# Tuning a minibinder against an ASCH domain protein

The target is an ASCH domain-containing protein from Nitrososphaerota, and the sequence used here may be just one domain of it.

Target sequence: MLKCLSLRQPYAELVVDGRKIIETRRWNTNFRGKFLIHASKAIDKQSATLLNIDCSKLTKGAVMGLAFLYDVKKYTSKEDFLADKDKHFSINFSAPKYGFLLKGAKKLNKPIPMLGQLGFFDVYHPTFIYC

The site is mostly loops. On the target, Arg8, Arg25, Arg26 and Lys41 supply positive charge, while Trp27, the stretch from Leu115 to Gly119, and a patch of Tyr124, Pro126 and Ile129 offer nonpolar surface. The binder, a 93-residue minibinder, meets them with an acidic opening loop and its first and third helices.

Starting binder: QEEDEEVDEEELRDGMLEFLQDYAGYSEEEARAFLRFLKRNFTLREIRSWLIVAGKQAARLEFELAGLPPAERKRRVQEAVLRFIAAIKRLAQ

Structure prediction before any mutation:
């Protein structure tokens, strides 16, 4: 059984491609380890436009990959946040903001359709019970 | 040991809208209207707690019903979610 985190596109794609190595949230976590990347049905249109990414071809509503959360940093200023822009791909800062530091990103060969949940949630799908 | 966390209102909105549309069969307009109703009657922390519980229960039920045809599994999960929603509506009275 693995933890899973839901992200809007294009951010889910950027994570599983290994481009986005910091996931940003307004909440902290003590969780560390391997987790599944779920692509929600929501699209961040502003980011897709700025990054010139066509989200119509991206996976939605499915688990599409995995990553490893090894540390969490807290951003205390807009300057600290924007210094990592190349790693988190976010343009908006509002305190509090945490960066989940990621490594080991990997895309699944075949996405697994699934609805997302808030926060790190447990996946009960047969594919992941024995992982 | 739970951590104090500020409610991220944008994440809550997105999660609730997706949950209601996907699990309860709401249109987007219906989901937005229900979220406005929830905000008038409950705190953001309470709404977040309801969504977390509902999401976990729906996912667990989907897993338990994995042996059923997909359409029947979806119908049964929807029925359970709608009962949960009805209970929340009663709490607001």

All structures and outcomes here are computed predictions, with no measured affinities behind them. Each step mutates the best design so far, called the parent, and is compared with it.

## Ala59Leu

Does the Ala59Leu variant lose affinity for the target? Yes, the predicted loss is large. Ala59, in the binder's third helix, only grazes the target's Gln117. With leucine there, the complex cannot be modelled reliably. The larger side chain may lack room, though no dependable contacts remain to confirm that. The starting design stays the parent.

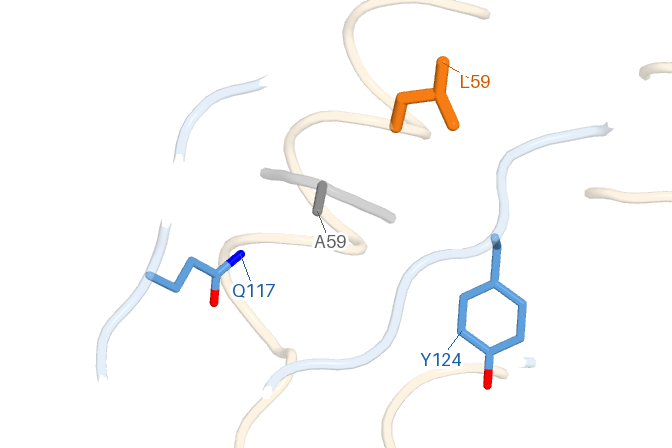
Ala59Leu beside target Gln117 and Tyr124, with the old side chain in gray, the new one in orange and target residues in blue. Dashes in these pictures mark polar contacts in a single prediction; the discussion ignores those that don't recur across predictions.

## Glu6Tyr + Lys56Ile

Does this pair bind more tightly or more loosely than the parent? Far more loosely, the prediction says. In the parent, loop residue Glu6 forms a salt bridge with the target's Arg26, and Lys56 in helix 3 has a backbone hydrogen bond with the target's Gln117. The variant finds no convincing binding position. Tyrosine cannot replace the charge pairing, but either mutation could be responsible, and both are dropped.

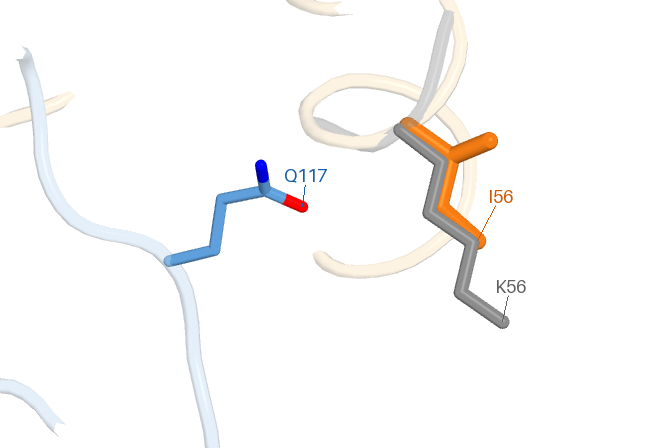
Lys56Ile near target Gln117, with the variant laid onto the earlier design's pose.

## Arg60Ile

Which way does Arg60Ile move binding? Upward: predicted binding improves. Arg60 in helix 3 hydrogen-bonds to the target's Tyr124, whereas isoleucine rests against that residue. A tyrosine offers a broad ring as well as a hydroxyl, and a compact hydrophobic neighbor seems to suit it better than a long, flexible, charged one. This variant becomes the parent.

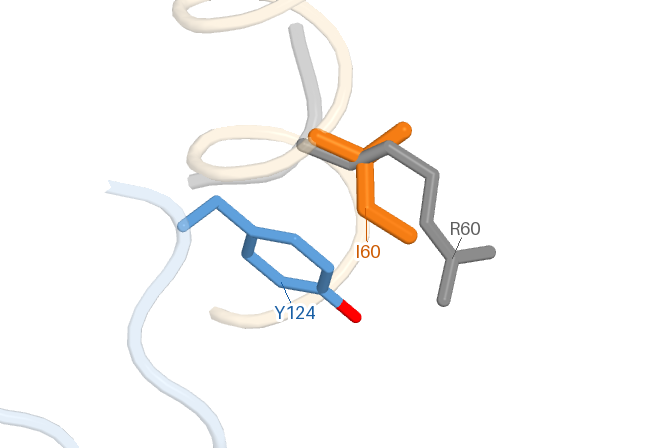
Arg60Ile next to target Tyr124.

## Glu18Asp

Does Glu18Asp cost affinity? No, predicted affinity is roughly preserved. Glu18 in helix 1 hydrogen-bonds to the backbone of the target's Lys41 and lies against both Lys41 and Leu115. Aspartate, one carbon shorter, only brushes Lys41. The thinner contacts don't explain the even result, although keeping the negative charge may help. The parent keeps Glu18.

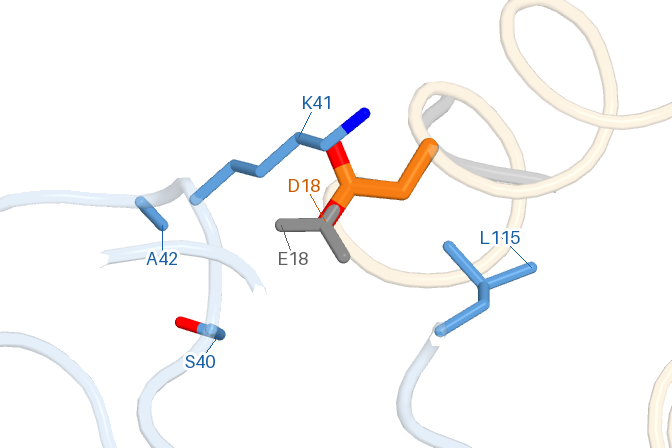
Glu18Asp with target Ser40, Lys41, Ala42 and Leu115.

## Glu10Leu + Leu12Tyr

Is binding tighter or looser with Glu10Leu + Leu12Tyr? It is predicted to be much looser. Both helix 1 residues make only glancing contact in the parent, Glu10 with the target's Arg8 and Leu12 with its Leu118. The variant's placement is too uncertain to read. Leucine removes an acid near an arginine and tyrosine adds bulk, but their effects can't be separated. Neither is kept.

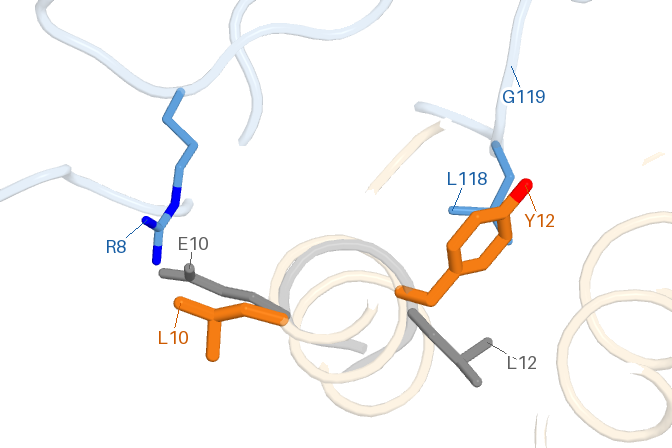
Glu10Leu + Leu12Tyr near target Arg8, Leu118 and Gly119, with the variant laid onto the earlier design's pose.

## Tyr23Asp + Lys56His

In which direction does this pair shift binding? Sharply downward, in the prediction. Tyr23 in helix 1 leans on the target's Leu115, while Lys56 in this parent just skims the target's Gln117 and Tyr124. No reliable complex emerges for the variant. A small, charged aspartate is a poor partner for leucine, which is one plausible cause, though histidine may contribute. The parent stands.

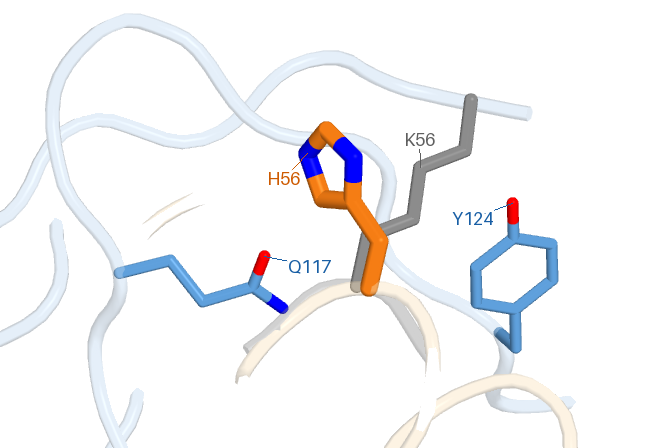
Lys56His near target Gln117 and Tyr124, with the variant laid onto the earlier design's pose.

## Glu10Asp + Phe19Leu

Does the Glu10Asp + Phe19Leu variant lose affinity? Yes, it is predicted to bind less well. Before and after, these helix 1 positions make only faint contact, 10 with the target's Arg8 and 19 with its Leu115.

The differences lie elsewhere. Binder Glu18 and Asp22 lose their packing against target Lys41 and Leu115 respectively, while binder Glu11 and Arg48 gain some against target Arg25 and Leu118. The smaller side chains may let the helix settle less favorably. Both mutations are set aside.

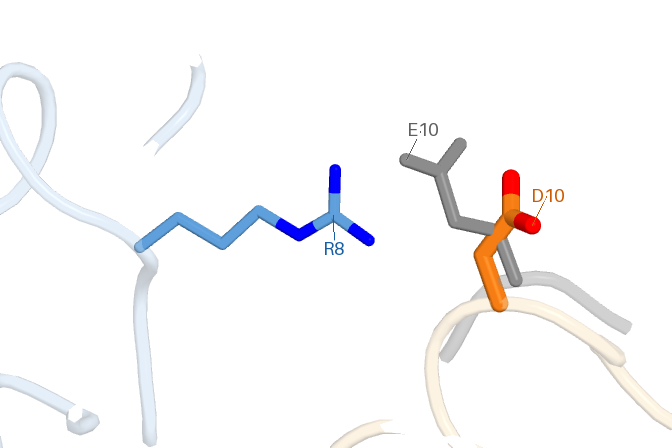
Glu10Asp beside target Arg8.

## Glu10Gln + Gly15Val

Does this variant hold the target more tightly or more loosely? Far more tightly, according to the prediction. Gln10 lies against the target's Arg8, which Glu10 scarcely reached. Gly15, also in helix 1, had no consistent contact, but valine nestles against the target's Gln117 and Leu118. Binder Glu6 also picks up target Pro96, and binder Glu11 gains a hydrogen bond to the backbone of target Gly119.

Valine plausibly fills a gap that glycine left open, although the credit belongs to the pair. Both mutations enter the parent.

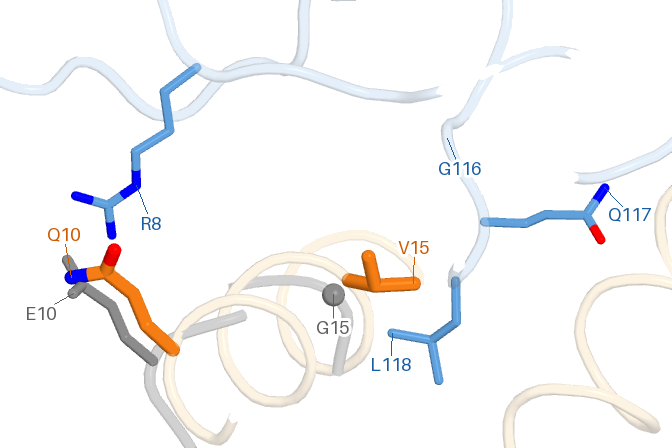
Glu10Gln + Gly15Val with target Arg8, Gly116, Gln117 and Leu118.

## Glu5Val + Asp14Thr

Where does Glu5Val + Asp14Thr take binding? Steeply downward, as computed. Loop residue Glu5 has no lasting contact in this parent, but Asp14 in helix 1 forms a salt bridge with the target's Arg8. The variant cannot be placed with confidence. Losing that bridge is the natural suspect, though both mutations remove negative charge facing a basic site. The parent is unchanged.

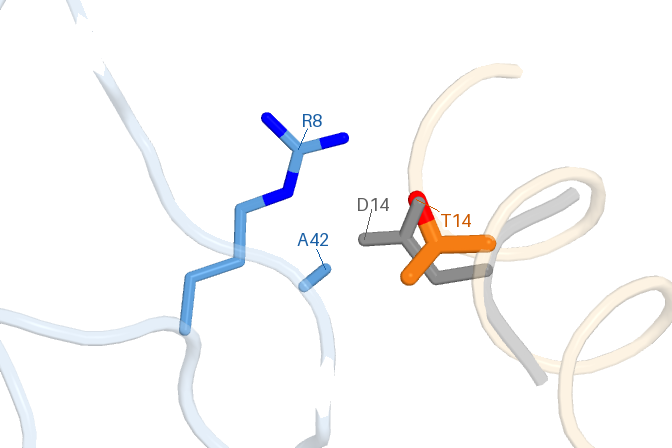
Asp14Thr near target Arg8 and Ala42, with the variant laid onto the earlier design's pose.

## Asp14Trp + Gly55Leu

Is affinity lost with Asp14Trp + Gly55Leu? Yes, predicted affinity falls. Tryptophan trades the salt bridge to the target's Arg8 for broad contact with its Ser6, Leu7, Arg8, Ser40 and Ala42. In helix 3, Gly55 only grazed the target's Gln117, while leucine presses against Leu115 and Gln117.

Binder Asp8, Glu18 and Asp22 also gain contacts, but Gln10 loses its packing with target Arg8, and Lys56 its backbone hydrogen bond with target Gln117. The added surface apparently fails to make up for what is lost, and neither mutation is kept.

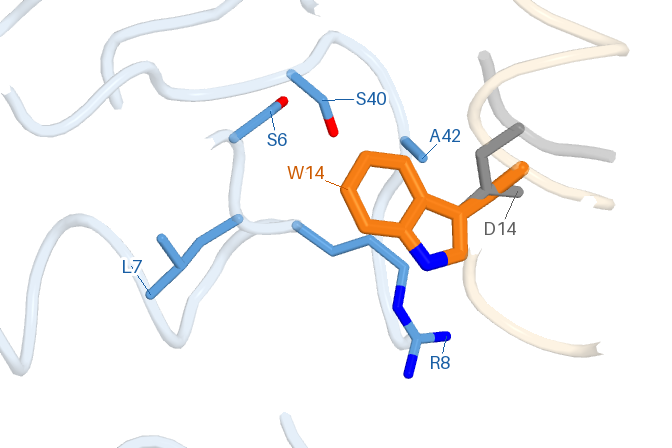
Asp14Trp with target Ser6, Leu7, Arg8, Ser40 and Ala42.

## Gln21Glu + Ser49Asp

Does this pair tighten or loosen binding? It tightens predicted binding. Neither position 21 in helix 1 nor position 49 in helix 3 holds a consistent contact with the target, before or after. Binder Glu18 does gain a hydrogen bond to the backbone of target Gly116. Extra negative charge may suit the basic site from a distance, but direct contacts offer no explanation. Both mutations carry forward into the new parent.

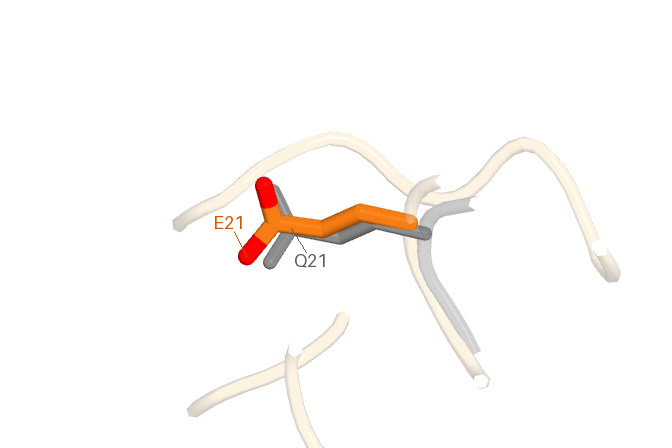
Gln21Glu, with no target residue close enough to be drawn.

## Val15Arg + Trp50Phe

Which way does binding go with Val15Arg + Trp50Phe? Downward, by a wide predicted margin. Arginine keeps valine's contacts with the target's Gln117 and Leu118, reaches its Ser6 and Gly116, and hydrogen-bonds to its Ser40. Position 50 in helix 3 stays out of the interface.

Binder Phe19 gains packing with target Leu115, but Asp14 loses its packing with target Arg8, and Glu18 its bond to target Gly116. A long, positive side chain may crowd this spot, or the smaller ring at 50 may unsettle the binder's fold. The parent stays.

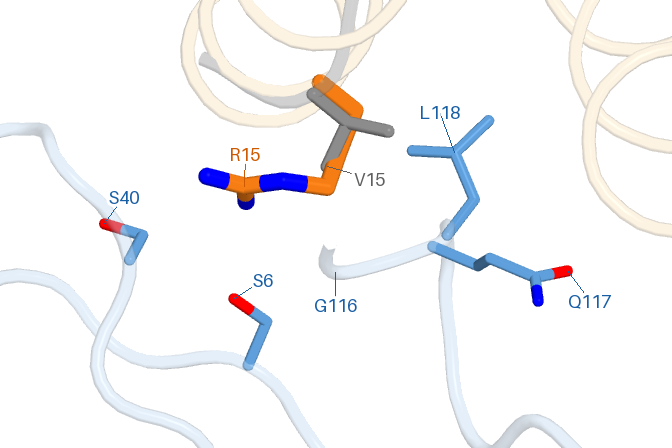
Val15Arg among target Ser6, Ser40, Gly116, Gln117 and Leu118.

## Leu51Val

Does Leu51Val give up affinity? Yes, predicted binding weakens. Leu51 in helix 3 sits against the target's Leu118, which the shorter valine hardly reaches. Binder Asp14 also loses its packing with target Arg8. Since this mutation comes alone, it suggests that hydrophobic character is insufficient here without leucine's length and shape. Leu51 is retained.

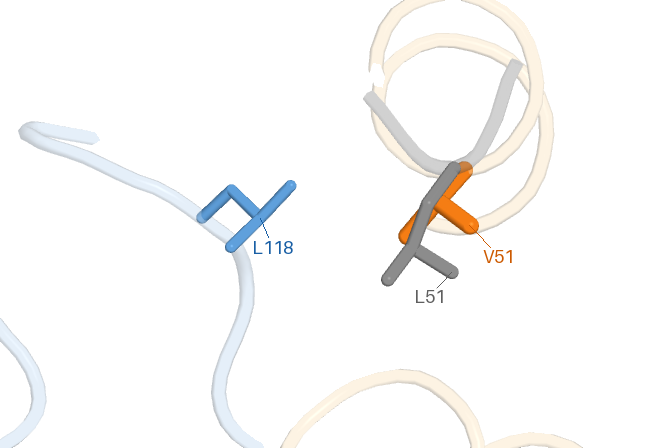
Leu51Val beside target Leu118.

## Glu11Asp + Leu51Phe

Does this variant bind more tightly or more loosely than the parent? Much more loosely, as modelled. Glu11 in helix 1 forms a salt bridge with the target's Arg25, hydrogen-bonds to its Trp27 and Gly119 backbone, and lies against its Trp27 and Leu118. Aspartate keeps only the salt bridge.

Phe51, though larger than leucine, loses touch with target Leu118, and binder Asp14 and Glu18 shed contacts too. Reach probably matters at 11 and shape at 51, but their shares are unknown. Both mutations are dropped.

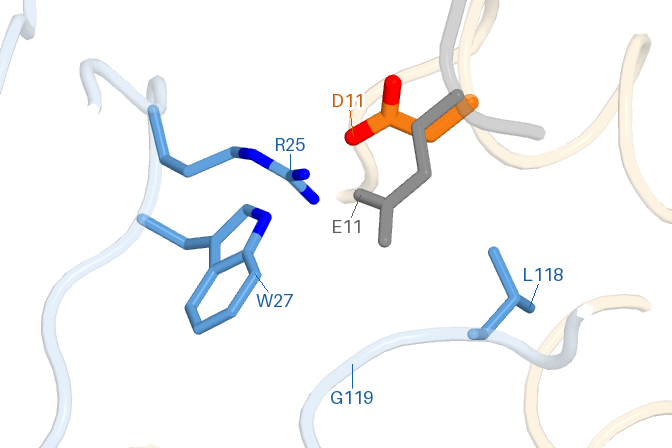
Glu11Asp with target Arg25, Trp27, Leu118 and Gly119.

## Asp4Gln

In which direction does Asp4Gln move binding? Neither: predicted binding is about the same. Asp4, in the opening loop, only flits past the target's Arg26, Trp27, Asn28 and Tyr98. Glutamine makes no persistent contact, while binder Asp8 gains a hydrogen bond to the backbone of target Arg26. This peripheral charge seems dispensable, and the parent remains as it was.

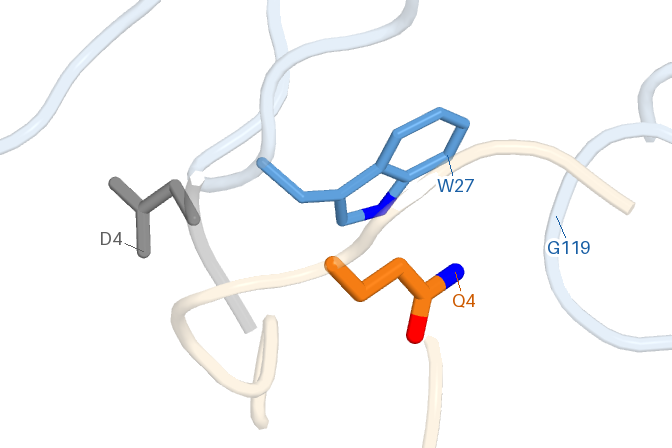
Asp4Gln near target Trp27 and Gly119, with the old binder laid onto the new pose.

## Val15Ala + Glu62Gly

Does the Val15Ala + Glu62Gly variant lose affinity? Yes, a great deal is predicted to be lost. Alanine still meets the target's Leu118 but lets go of its Gln117. Binder Glu11 gains packing with target Arg25 yet loses Leu118 and Gly119, and binder Asp8 slips off target Arg26.

Position 62 makes no regular target contact either way, but glycine could destabilize helix 3. That, an underfilled space at 15, or both may explain the drop. Neither mutation is kept.

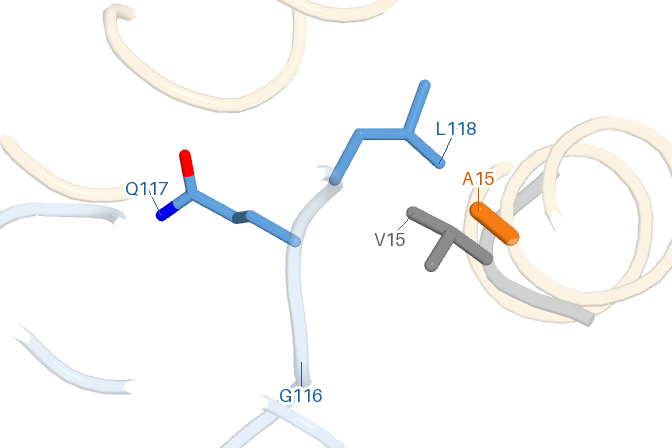
Val15Ala with target Gly116, Gln117 and Leu118.

## Gln10Glu + Val15Thr

Is binding tighter or looser with Gln10Glu + Val15Thr? Looser, the prediction says. Gln10 hydrogen-bonds to the target's Arg8 and lies along it, while glutamate forms a salt bridge instead. Threonine keeps valine's contacts with the target's Gln117 and Leu118, but swaps a methyl for a hydroxyl.

Binder Glu11 and Glu18 lose their hydrogen bonds to the target's backbone at Gly119 and Gly116, and Asp14 packs less against Arg8. A polar group beside Leu118 may be unwelcome, though neither mutation is tested alone. The parent holds.

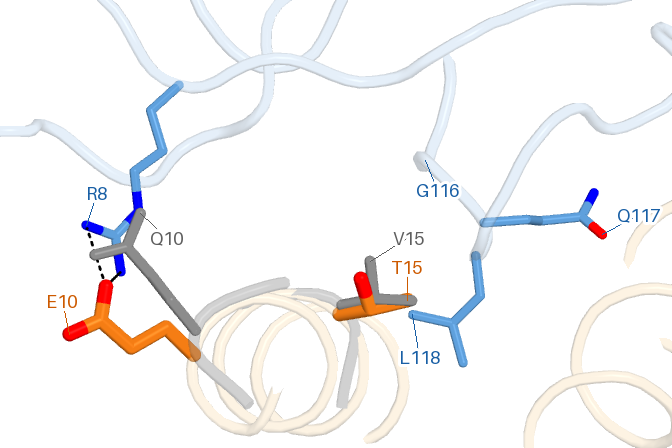
Gln10Glu + Val15Thr with target Arg8, Gly116, Gln117 and Leu118.

## What this target wants

The best design carries Glu10Gln + Gly15Val + Gln21Glu + Ser49Asp + Arg60Ile. It is predicted to bind far better than the starting design, with a confidently modelled interface.

Final binder: QEEDEEVDEQELRDVMLEFLEDYAGYSEEEARAFLRFLKRNFTLREIRDWLIVAGKQAAILEFELAGLPPAERKRRVQEAVLRFIAAIKRLAQ

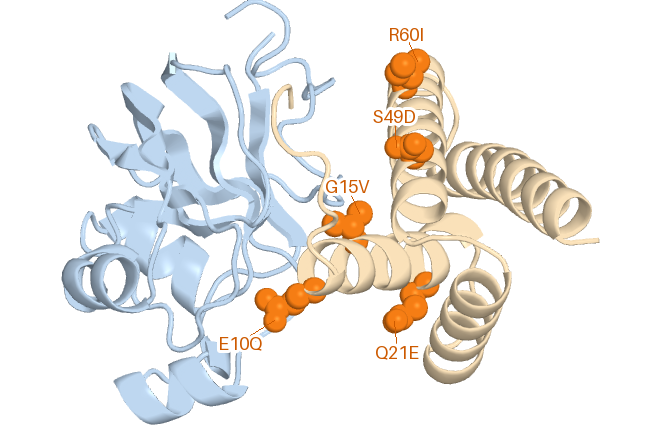
The whole final complex, with the target in pale blue, the binder in pale orange and side chains that differ from the start as orange spheres.

The predictions favor acids that reach the target's basic residues: binder Glu6 for Arg26, Glu11 for Arg25, Asp14 for Arg8 and Asp22 for Lys41. Glu11 also reaches Trp27 and the Gly119 backbone, whereas position 18 tolerates a shorter acid. Neutral Gln10 suits Arg8, and added acids at 21 and 49 help as a pair, though each of these comes with a companion mutation.

They also favor well-fitted nonpolar side chains. Binder Val15, Leu51 and Ile52 surround target Leu118, Tyr23 covers Leu115, and Ile60 and Phe63 meet the Tyr124 patch. The evidence from single mutations supports isoleucine at 60, leucine at 51 and a small residue at 59.

On these predictions, avoid bulk at 59 and shortening at 51. With less certainty, since the mutations come in pairs, avoid removing the acids at 6 and 14, shortening Glu11, replacing Tyr23 or Lys56, or making position 15 smaller, polar or charged. Extra contacts or a new salt bridge do not by themselves bring better predicted binding.